# Design review: a minibinder against cell wall mannoprotein 1

The starting design is a 63-residue minibinder with two helices and a serine- and aspartate-rich stretch in the middle of its sequence. The model cannot place it reliably on its target, cell wall mannoprotein 1 from Aspergillaceae. All structures and binding effects described here are computed, and none is an experimental finding.

Target sequence: MIAKQLLAVLLSIGVSASPLALRDASTVLADLSSISDHLSTLSTTVANFDGTLTGAVSVQQDEMTLSDALNKTVIDLTASPVFGAAESTSVTKAVTGLETSIVTVLDKIIGKKSSFASAGVTSVVLSDLQALQGLTDDLSTQLQRKVTAGDASTIASEAAQLDAVYAVAISAFS

Starting binder sequence: SDYKRTRLKRIAVFLSFIAILIKKLQSSSSDGDDDDDDDDDDEIAALVKVAKKLKKRMRELAA

Here is the predicted structure of the unmutated complex.
């Protein structure tokens, strides 16, 4: 008797509760998509950078927008419950895509070193790279706490690869 | 909040750099450079607009 009534209530609550649980995972996935969009914008801005003052300011604006998106994602992950296996797979796939995009942006920044030097902003770019590395490491740390153990190992390996690329970029602008 | 403090410091540095860049553009015009100054005026206006946005963000972060 009671078990049958609990099942009916759970089915009703399940409909209401599903939007809340998906919204938490959906929030992080939307955050990762926003980071991806801002990485694409920064990549395009760096690729088009011509060494002018206006160009350097545009790069800096895109970096600050990217930094804010990274920080928001760290905050949202800290507040999120541990992900289920399907959510962990989706999040980890998105993170792997971000790794590729971050490498692309860092390679473009390195390739534009002479243009950044002409604009007189190498110390600003160094500060940007250091801030982005710190936020990327914070993001990786929080992701590893929320995903499955296998996915955490993948994310940790990707973070180590990114830190190596950040070190090359930071050295180039030091 | 560690992010907020670090962000405020980075914005302050960037505003200082923008001020230096504006001074360089004004000094170049002042030294009798006969380049068409419409381009320099447009760059200065763009830098001022960015500085306004950054000051607004500083206020929001400090709240």
């Amino acid at each position: 008797m009671i078990a049958k009534q609990l099942l009916a209530v759970l089915l009703s609550i399940g409909v209401s509760a599903s939007p809340l649980a998906l919204r938490d995972a959906s929030t992080v996935l939307a955050d990762l998509s926003s980071i991806s969009d801002h990485l694409s914008t920064l990549s395009t801005t760096v690729a088009n950078f011509d060494g002018t003052l206006t160009g350097a300011v545009s790069v800096q604006q895109d970096e600050m927008t990217l930094s804010d998106a990274l920080n928001k994602t760290v905050i949202d992950l800290t507040a999120s419950p541990v992900f289920g296996a399907a959510e962990s797979t989706s999040v980890t796939k998105a993170v792997t895509g971000l790794e590729t995009s971050i490498v692309t942006v860092l390679d473009k920044i390195i390739g534009k070193k002479s243009s950044f030097a002409s604009a007189g902003v190498t110390s600003v770019v160094l500060s940007d790279l250091q801030a982005l590395q710190g936020l990327t490491d914070d993001l990786s740390t929080q992701l590893q706490r929320k995903v499955t153990a296998g996915d955490a190992s993948t994310i940790a390996s990707e973070a180590a690869q990114l830190d190596a690329v950040y070190a090359v970029a930071i050295s180039a602008f030091s | 909040s560690d992010y907020k403090r670090t962000r405020l410091k980075r914005i302050a540095v960037f505003l200082s750099f923008i001020a230096i860049l504006i001074k360089k553009l004004q000094s170049s015009s002042s030294d009798g450079d006969d380049d068409d100054d419409d381009d320099d005026d447009d760059e200065i206006a763009a830098l001022v607009k960015v500085a306004k946005k950054l000051k607004k963000r500083m206020r929001e972060l400090a709240a």

Each round mutates the best binder so far, called the parent, and is judged against it.

## Round 1: Y3L/K53I

Y3L/K53I is predicted to be damaging, so the starting design remains the parent. The binder exchanges an aromatic ring for leucine in its first helix and a positive charge for isoleucine in its second. Neither design has a dependable position on the target, so contacts cannot explain the decline.

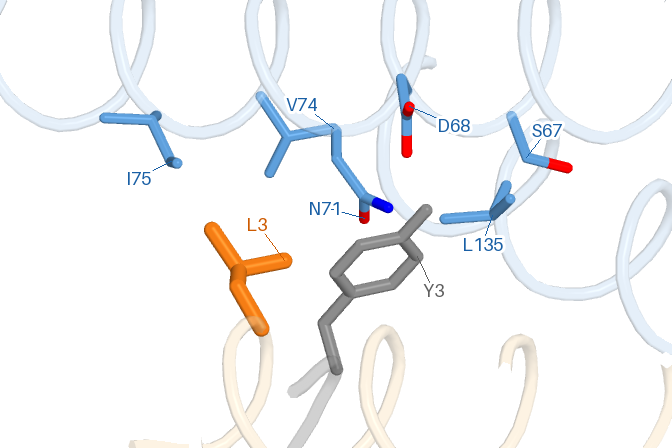
Y3L with target Ser67, Asp68, Asn71 and Leu135, showing the old side chain in gray, the new one in orange and the target's residues in blue. These views use one predicted model apiece and draw its polar contacts as dashes; a bond that most other predictions lack is treated as absent in the text.

## Round 2: L21K/V50L

By the model, L21K/V50L is about as likely to bind as the parent, and it is not kept. Lys21 adds a charge to the binder's first helix, while Leu50 enlarges a hydrophobic side chain in the second. The binder's placement remains unresolved.

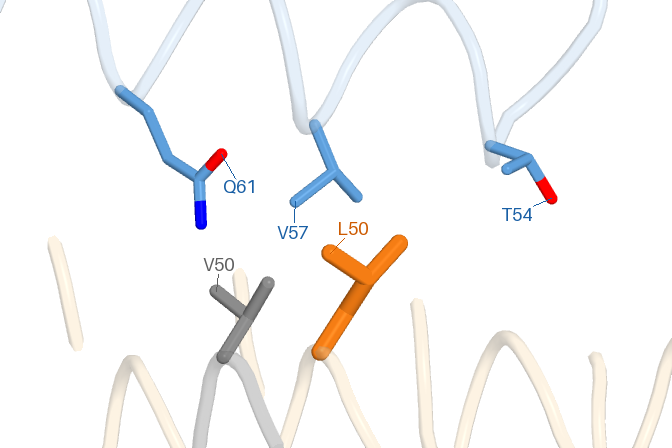
V50L with target Thr54, Val57 and Gln61.

## Round 3: R7Q/S28I

R7Q/S28I is predicted to be advantageous and becomes the parent. The binder now settles against a helical surface of the target. In its first helix, Gln7 grazes target Ser67 and Asp68, while Ile28 makes no lasting contact.

A shorter, neutral side chain may fit at position 7 more easily than arginine. These sparse contacts explain little, however, and neither mutation is tested alone.

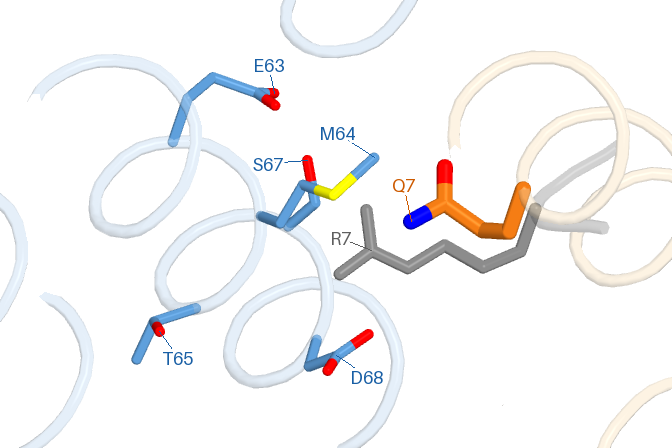
R7Q with target Glu63, Met64, Thr65, Ser67 and Asp68.

## Round 4: R10I/D34S

With R10I/D34S, the design is less likely to bind, by the model, and the parent stays. The parent's Arg10, in the first helix, forms salt bridges with target Glu63 and Asp128 and rests against target Ala131. Binder Asp34, in the second helix, has no regular partner on the target.

Isoleucine cannot form those bridges, and the variant has no reliable placement. Their loss may matter in this parent, but it cannot be separated from the removal of the charge at position 34.

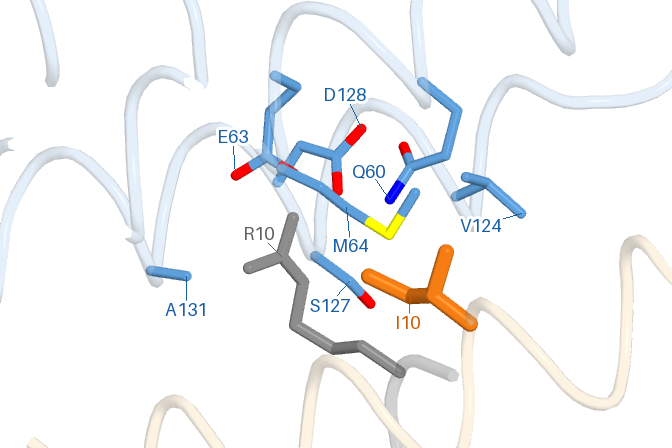
R10I with target Gln60, Glu63, Ser127, Asp128 and Ala131.

## Round 5: R10Y/F14K

R10Y/F14K is predicted to be severely damaging and is dropped. Besides giving up the Arg10 salt bridges, the binder loses Phe14, whose ring lies across target Val57, Gln60, Gln61 and Met64 one helical turn further along. The model can no longer seat the variant with confidence.

Burying a charged lysine against valine and methionine is plausibly costly, though the bulky tyrosine could also contribute.

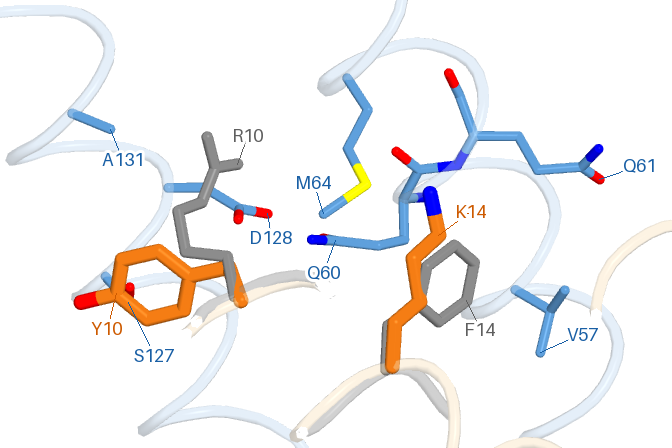
R10Y/F14K laid onto the parent's pose, with target Val57, Gln60, Gln61, Met64 and Asp128.

## Round 6: I18V/Q26E

The first-helix pair I18V/Q26E is predicted to be tolerated, with no gain to carry forward. Binder Ile18 sits against target Val57, which valine, one carbon smaller, only just reaches. Position 26 makes no sustained contact as either glutamine or glutamate. The interface appears able to absorb a small loss of packing here.

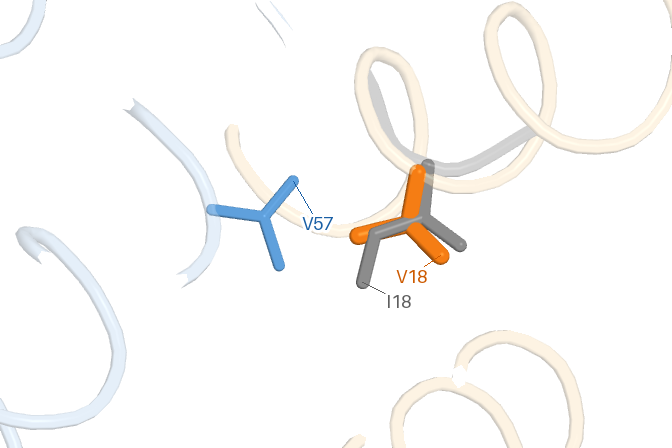
I18V with target Val57.

## Round 7: E43N/L54R

E43N/L54R leaves the modelled likelihood of binding about the same, and the parent is retained. In the binder's second helix, Asn43 loses the faint contact that glutamate makes with target Thr54. Leu54 only brushes target Met64, whereas Arg54 lies against target Gln61 and Met64 and hydrogen-bonds to the former.

The added contacts bring no net benefit, perhaps because restraining a long, charged side chain has its own cost.

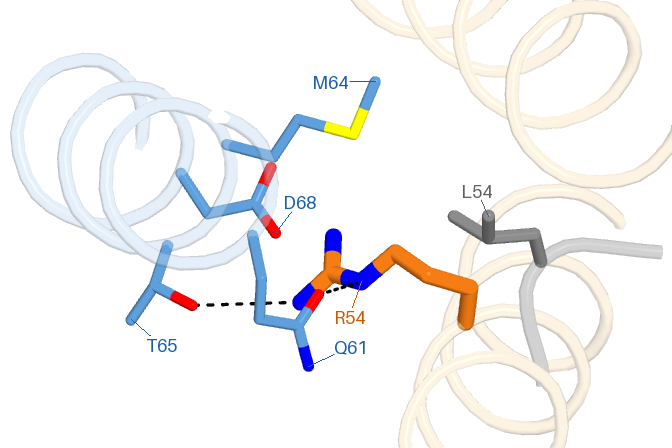
L54R with target Gln61, Met64, Thr65 and Asp68.

## Round 8: Y3F/F14L

Y3F/F14L is predicted to be strongly advantageous, and both mutations are carried forward. Binder Tyr3 hydrogen-bonds to the backbone and side chain of target Asp68 and contacts target Asn71 and Leu135. Lacking the hydroxyl, Phe3 gives up those bonds and nestles against target Ser67, Asp68, Asn71 and Leu135. Binder Leu14 keeps target Val57 and Gln60 but releases Gln61 and Met64.

Elsewhere, binder Gln7 gains a hydrogen bond to target Asp68, and binder Phe17 reaches target Leu53 and Val57. Binder Leu47 and Val50 lose their packing against target Val57 and Gln61, respectively. The two smaller side chains may let the first helix seat better, but the credit belongs to the pair.

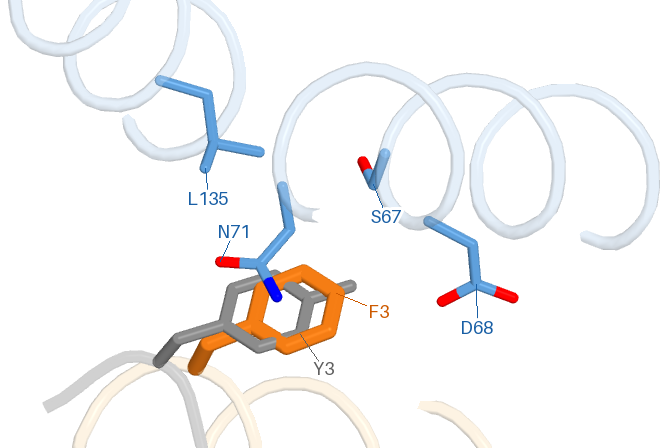
Y3F with target Ser67, Asp68, Asn71 and Leu135.

## Round 9: Q7E/L21F

The Q7E/L21F variant is far less likely to bind, by the model, and is set aside. In the parent, Gln7 hydrogen-bonds to target Asp68 and the backbone of target Met64, while Leu21 covers target Leu53 and Thr54. The variant has no trustworthy pose.

Glutamate lacks glutamine's hydrogen-bond donor and would bring a negative charge beside an aspartate. That is a plausible cause, although the larger Phe21 may also interfere.

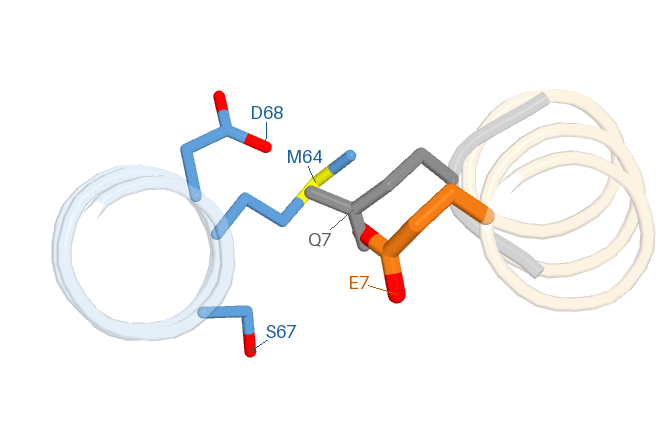
Q7E with target Met64, Ser67 and Asp68.

## Round 10: V50Q

On its own, V50Q is predicted to be advantageous, and it joins the parent. Val50, in the binder's second helix, hardly reaches target Gln61, but the longer glutamine hydrogen-bonds to it. The first helix also gains packing, with binder Arg10 meeting target Glu63 and binder Leu14 meeting target Gln61 and Met64.

The gain belongs to this mutation, probably because an amide with enough reach suits this partly polar surface.

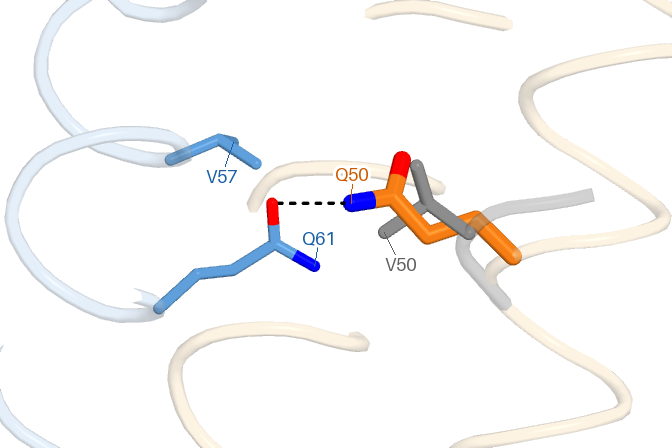
V50Q with target Val57 and Gln61.

## Round 11: L21R

L21R makes the design more likely to bind, by the model, and is kept. Like leucine, Arg21 leans on target Leu53, as arginine's hydrocarbon stem allows. Binder Arg10 trades packing against target Glu63 for a salt bridge. Contact with target Val124 passes from binder Val13 to Phe17, and contact with target Val57 from binder Leu14 to Ile18.

Arg21 gains no partner of its own, so the benefit may come from a small shift of the first helix.

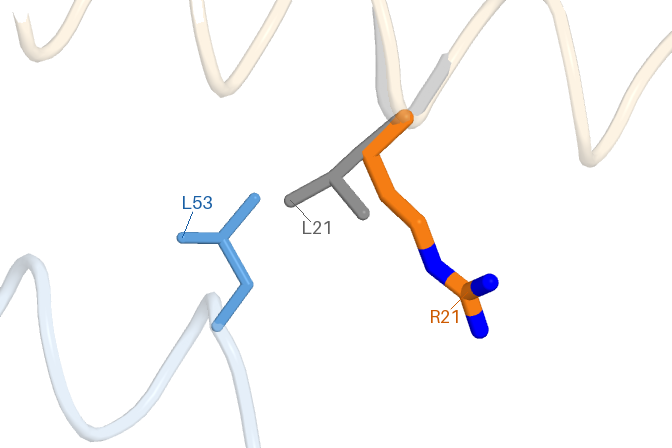
L21R with target Leu53, the old binder laid onto the new pose.

## Round 12: E43N/L54F

E43N/L54F is predicted to be damaging, leaving the parent in place. Binder position 43 skims target Thr54 before and after. Phe54 presses against target Val57, Gln60 and Gln61, where leucine makes only light contacts.

Binder Leu14 regains target Val57, but binder Gln7 loses both hydrogen bonds and Phe17 leaves target Leu53. Binder Asp41 meets target Thr52 and approaches the like charge of target Asp50. The ring may be pushing the binder out of a better arrangement, although Asn43 cannot be cleared of a role.

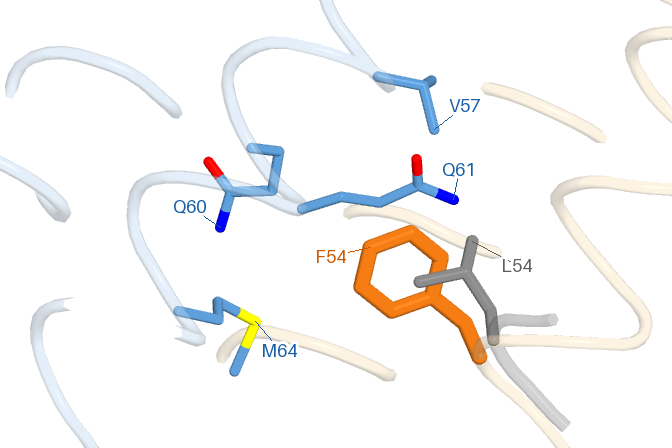
L54F with target Val57, Gln60, Gln61 and Met64.

## Round 13: L47F

The single mutation L47F is predicted to be highly damaging and is not adopted. In the second helix, Leu47 rests on target Leu53, and phenylalanine extends that contact to target Thr54. Meanwhile, binder Ile11 loses target Met64.

These modest changes do not fully explain so large a decline. One reading is that the rigid ring levers the first helix away from its seat.

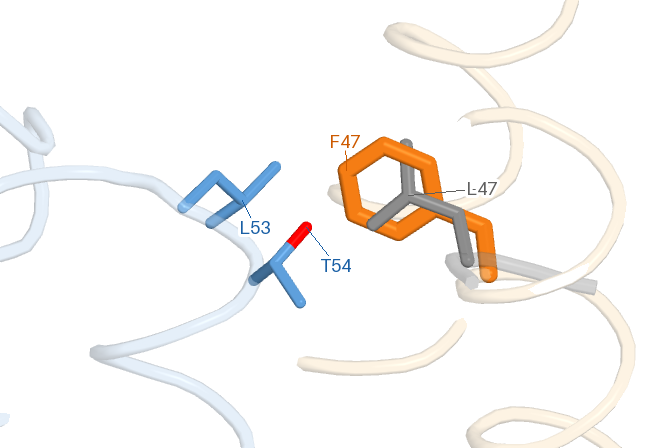
L47F with target Leu53 and Thr54.

## Round 14: F3L/R10I

By the model, F3L/R10I is more likely to bind, and it becomes the parent. Binder Leu3 retains target Ser67, Asn71 and Leu135 but not Asp68. Binder Ile10 gives up the salt bridges to target Glu63 and Asp128 and fits against target Gln60 and Ser127.

Binder Leu47 gains target Thr54, and binder Leu54 gains target Val57. Target Met64 loses its backbone hydrogen bond with binder Gln7 and its packing with binder Arg57, while binder Phe17 leaves target Val124.

Leu3 and Ile10 each appear in an earlier losing pair, in rounds 1 and 4. Their value seems to depend on the surrounding sequence, and the salt bridges are dispensable in this design.

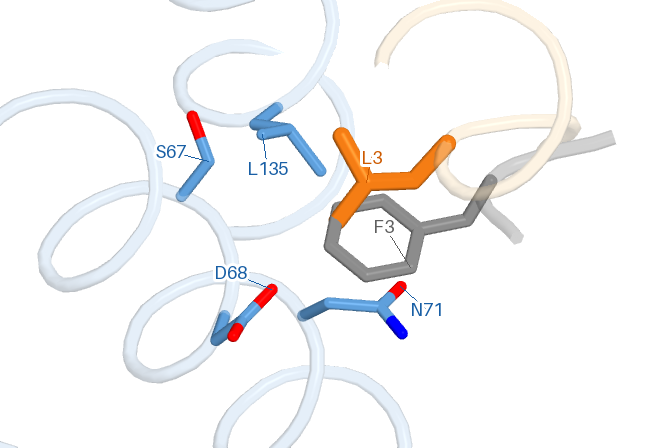
F3L with target Ser67, Asp68, Asn71 and Leu135.

## Round 15: E43L

E43L is predicted to be very damaging, so the binder keeps Glu43. This second-helix residue has only a glancing contact with target Thr54, yet leucine leaves the whole binder without a reliable position.

The contacts do not explain this. Asparagine here is part of a tolerated pair in round 7 and keeps a defined pose in round 12, so polarity may matter more than the charge itself.

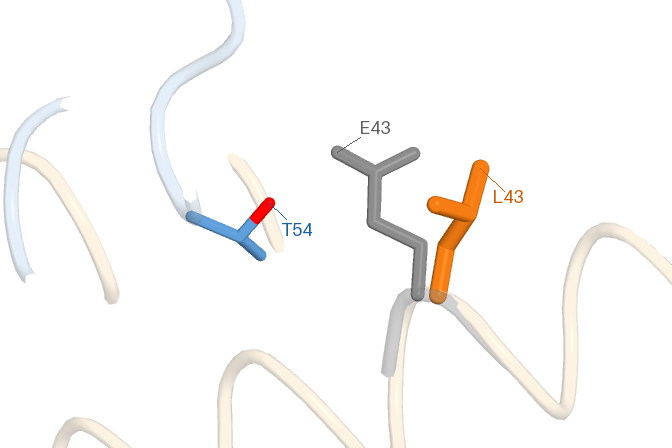
E43L laid onto the parent's pose, with target Thr54.

## Round 16: L3F/S16E

L3F/S16E is predicted to be tolerated but does not replace the parent. Binder Phe3 touches target Ser67, Asn71 and Leu135 just as leucine does, and position 16 in the first helix has no steady partner either way.

Binder Gln7 loses its packing with target Met64 and its hydrogen bond to target Asp68, while binder Ile10 moves from target Gln60 to Asp128. Binder Leu14 and Phe17 pick up target Val57 and Val124, respectively. The gains and losses appear to cancel.

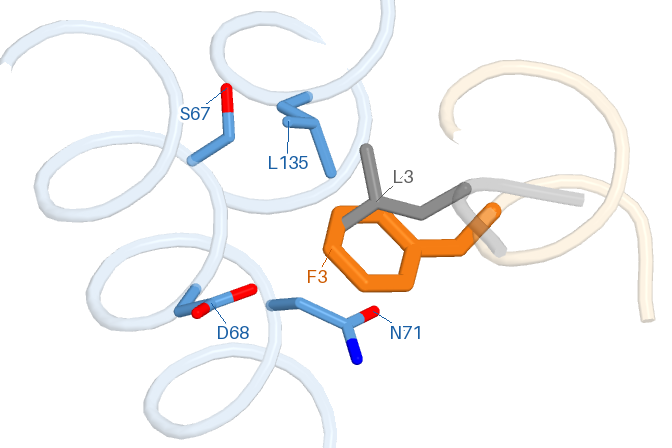
L3F with target Ser67, Asp68, Asn71 and Leu135.

## Round 17: L3F/D40Y

With L3F/D40Y, binding is about as likely as before, by the model, and the parent stands. Binder position 40, in the second helix, makes no lasting target contact as aspartate or tyrosine.

Phe3 again keeps leucine's partners, and binder Gln7 and Ile10 suffer the same losses as in round 16. Binder Leu14 and Phe17 make the same gains, and binder Leu54 adds target Met64. The repetition suggests that the shared Phe3 drives the rearrangement.

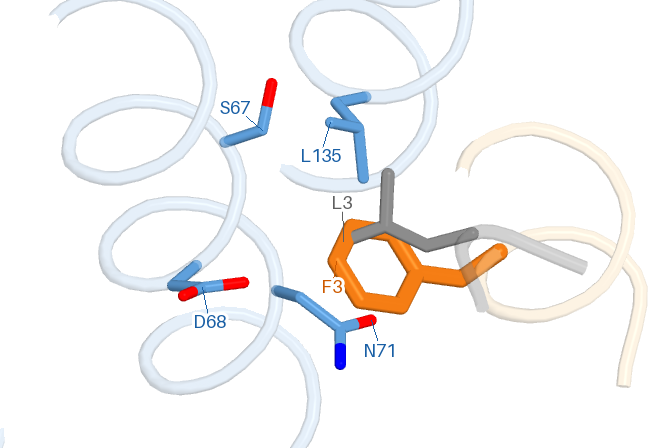
L3F shown beside target Ser67, Asp68, Asn71 and Leu135.

## Round 18: I10T/L14T

I10T/L14T is far less likely to bind, by the model, and is discarded. Where binder Ile10 fits against target Gln60 and Ser127, Thr10 only skims those residues and target Asp128. Binder Thr14 keeps leucine's contact with target Gln60 and adds a hydrogen bond to it, while binder Leu54 loses target Val57.

Two small polar side chains probably fill the middle of the interface poorly, and the extra hydrogen bond does not compensate. Their separate effects are unknown.

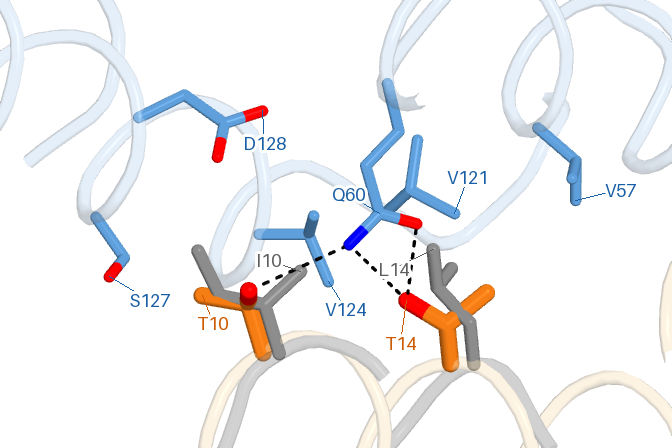
I10T/L14T with target Val57, Gln60, Ser127 and Asp128.

## The final design

The best design comes from round 14 and is far more likely to bind than the start, by the model, with a confidently predicted interface. It carries Y3L/R7Q/R10I/F14L/L21R/S28I/V50Q.

Final binder sequence: SDLKRTQLKIIAVLLSFIAIRIKKLQSISSDGDDDDDDDDDDEIAALVKQAKKLKKRMRELAA

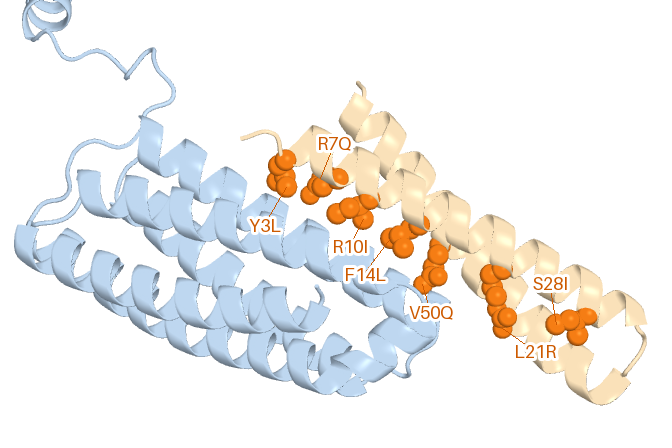
The whole final complex, with the target in pale blue, the binder in pale orange and the side chains that differ from the start as orange spheres.

## What this target wants from a binder

The predictions favor a largely hydrophobic face on the binder's first helix. Position 3 takes leucine or phenylalanine against target Ser67, Asn71 and Leu135. Position 7 suits neutral glutamine, which lies on target Met64 and hydrogen-bonds to target Asp68. In the middle, medium-sized aliphatic side chains do well: binder Ile10 and Leu14 meet target Gln60, binder Ile11 meets target Met64, and binder Ile18 meets target Val57. Binder Phe17 covers target Leu53 and Val121, and arginine is favored over leucine at position 21.

On the second helix, the model favors leucines at 47 and 54, against target Leu53, Thr54 and Val57. It also favors Gln50, which in the final design hydrogen-bonds to target Ser58 and the backbone of target Thr54. Binder Lys53 rests on target Gln61, and binder Arg57 forms a salt bridge with target Asp68.

The clearest things to avoid are phenylalanine at binder position 47 and leucine at 43, each predicted to be highly damaging alone. Paired mutations also caution against glutamate at 7, lysine at 14, threonines at 10 and 14, and aromatic rings at 10, 21 or 54. An added contact is best judged by what happens across the whole interface, since several local gains here come with weaker predicted binding.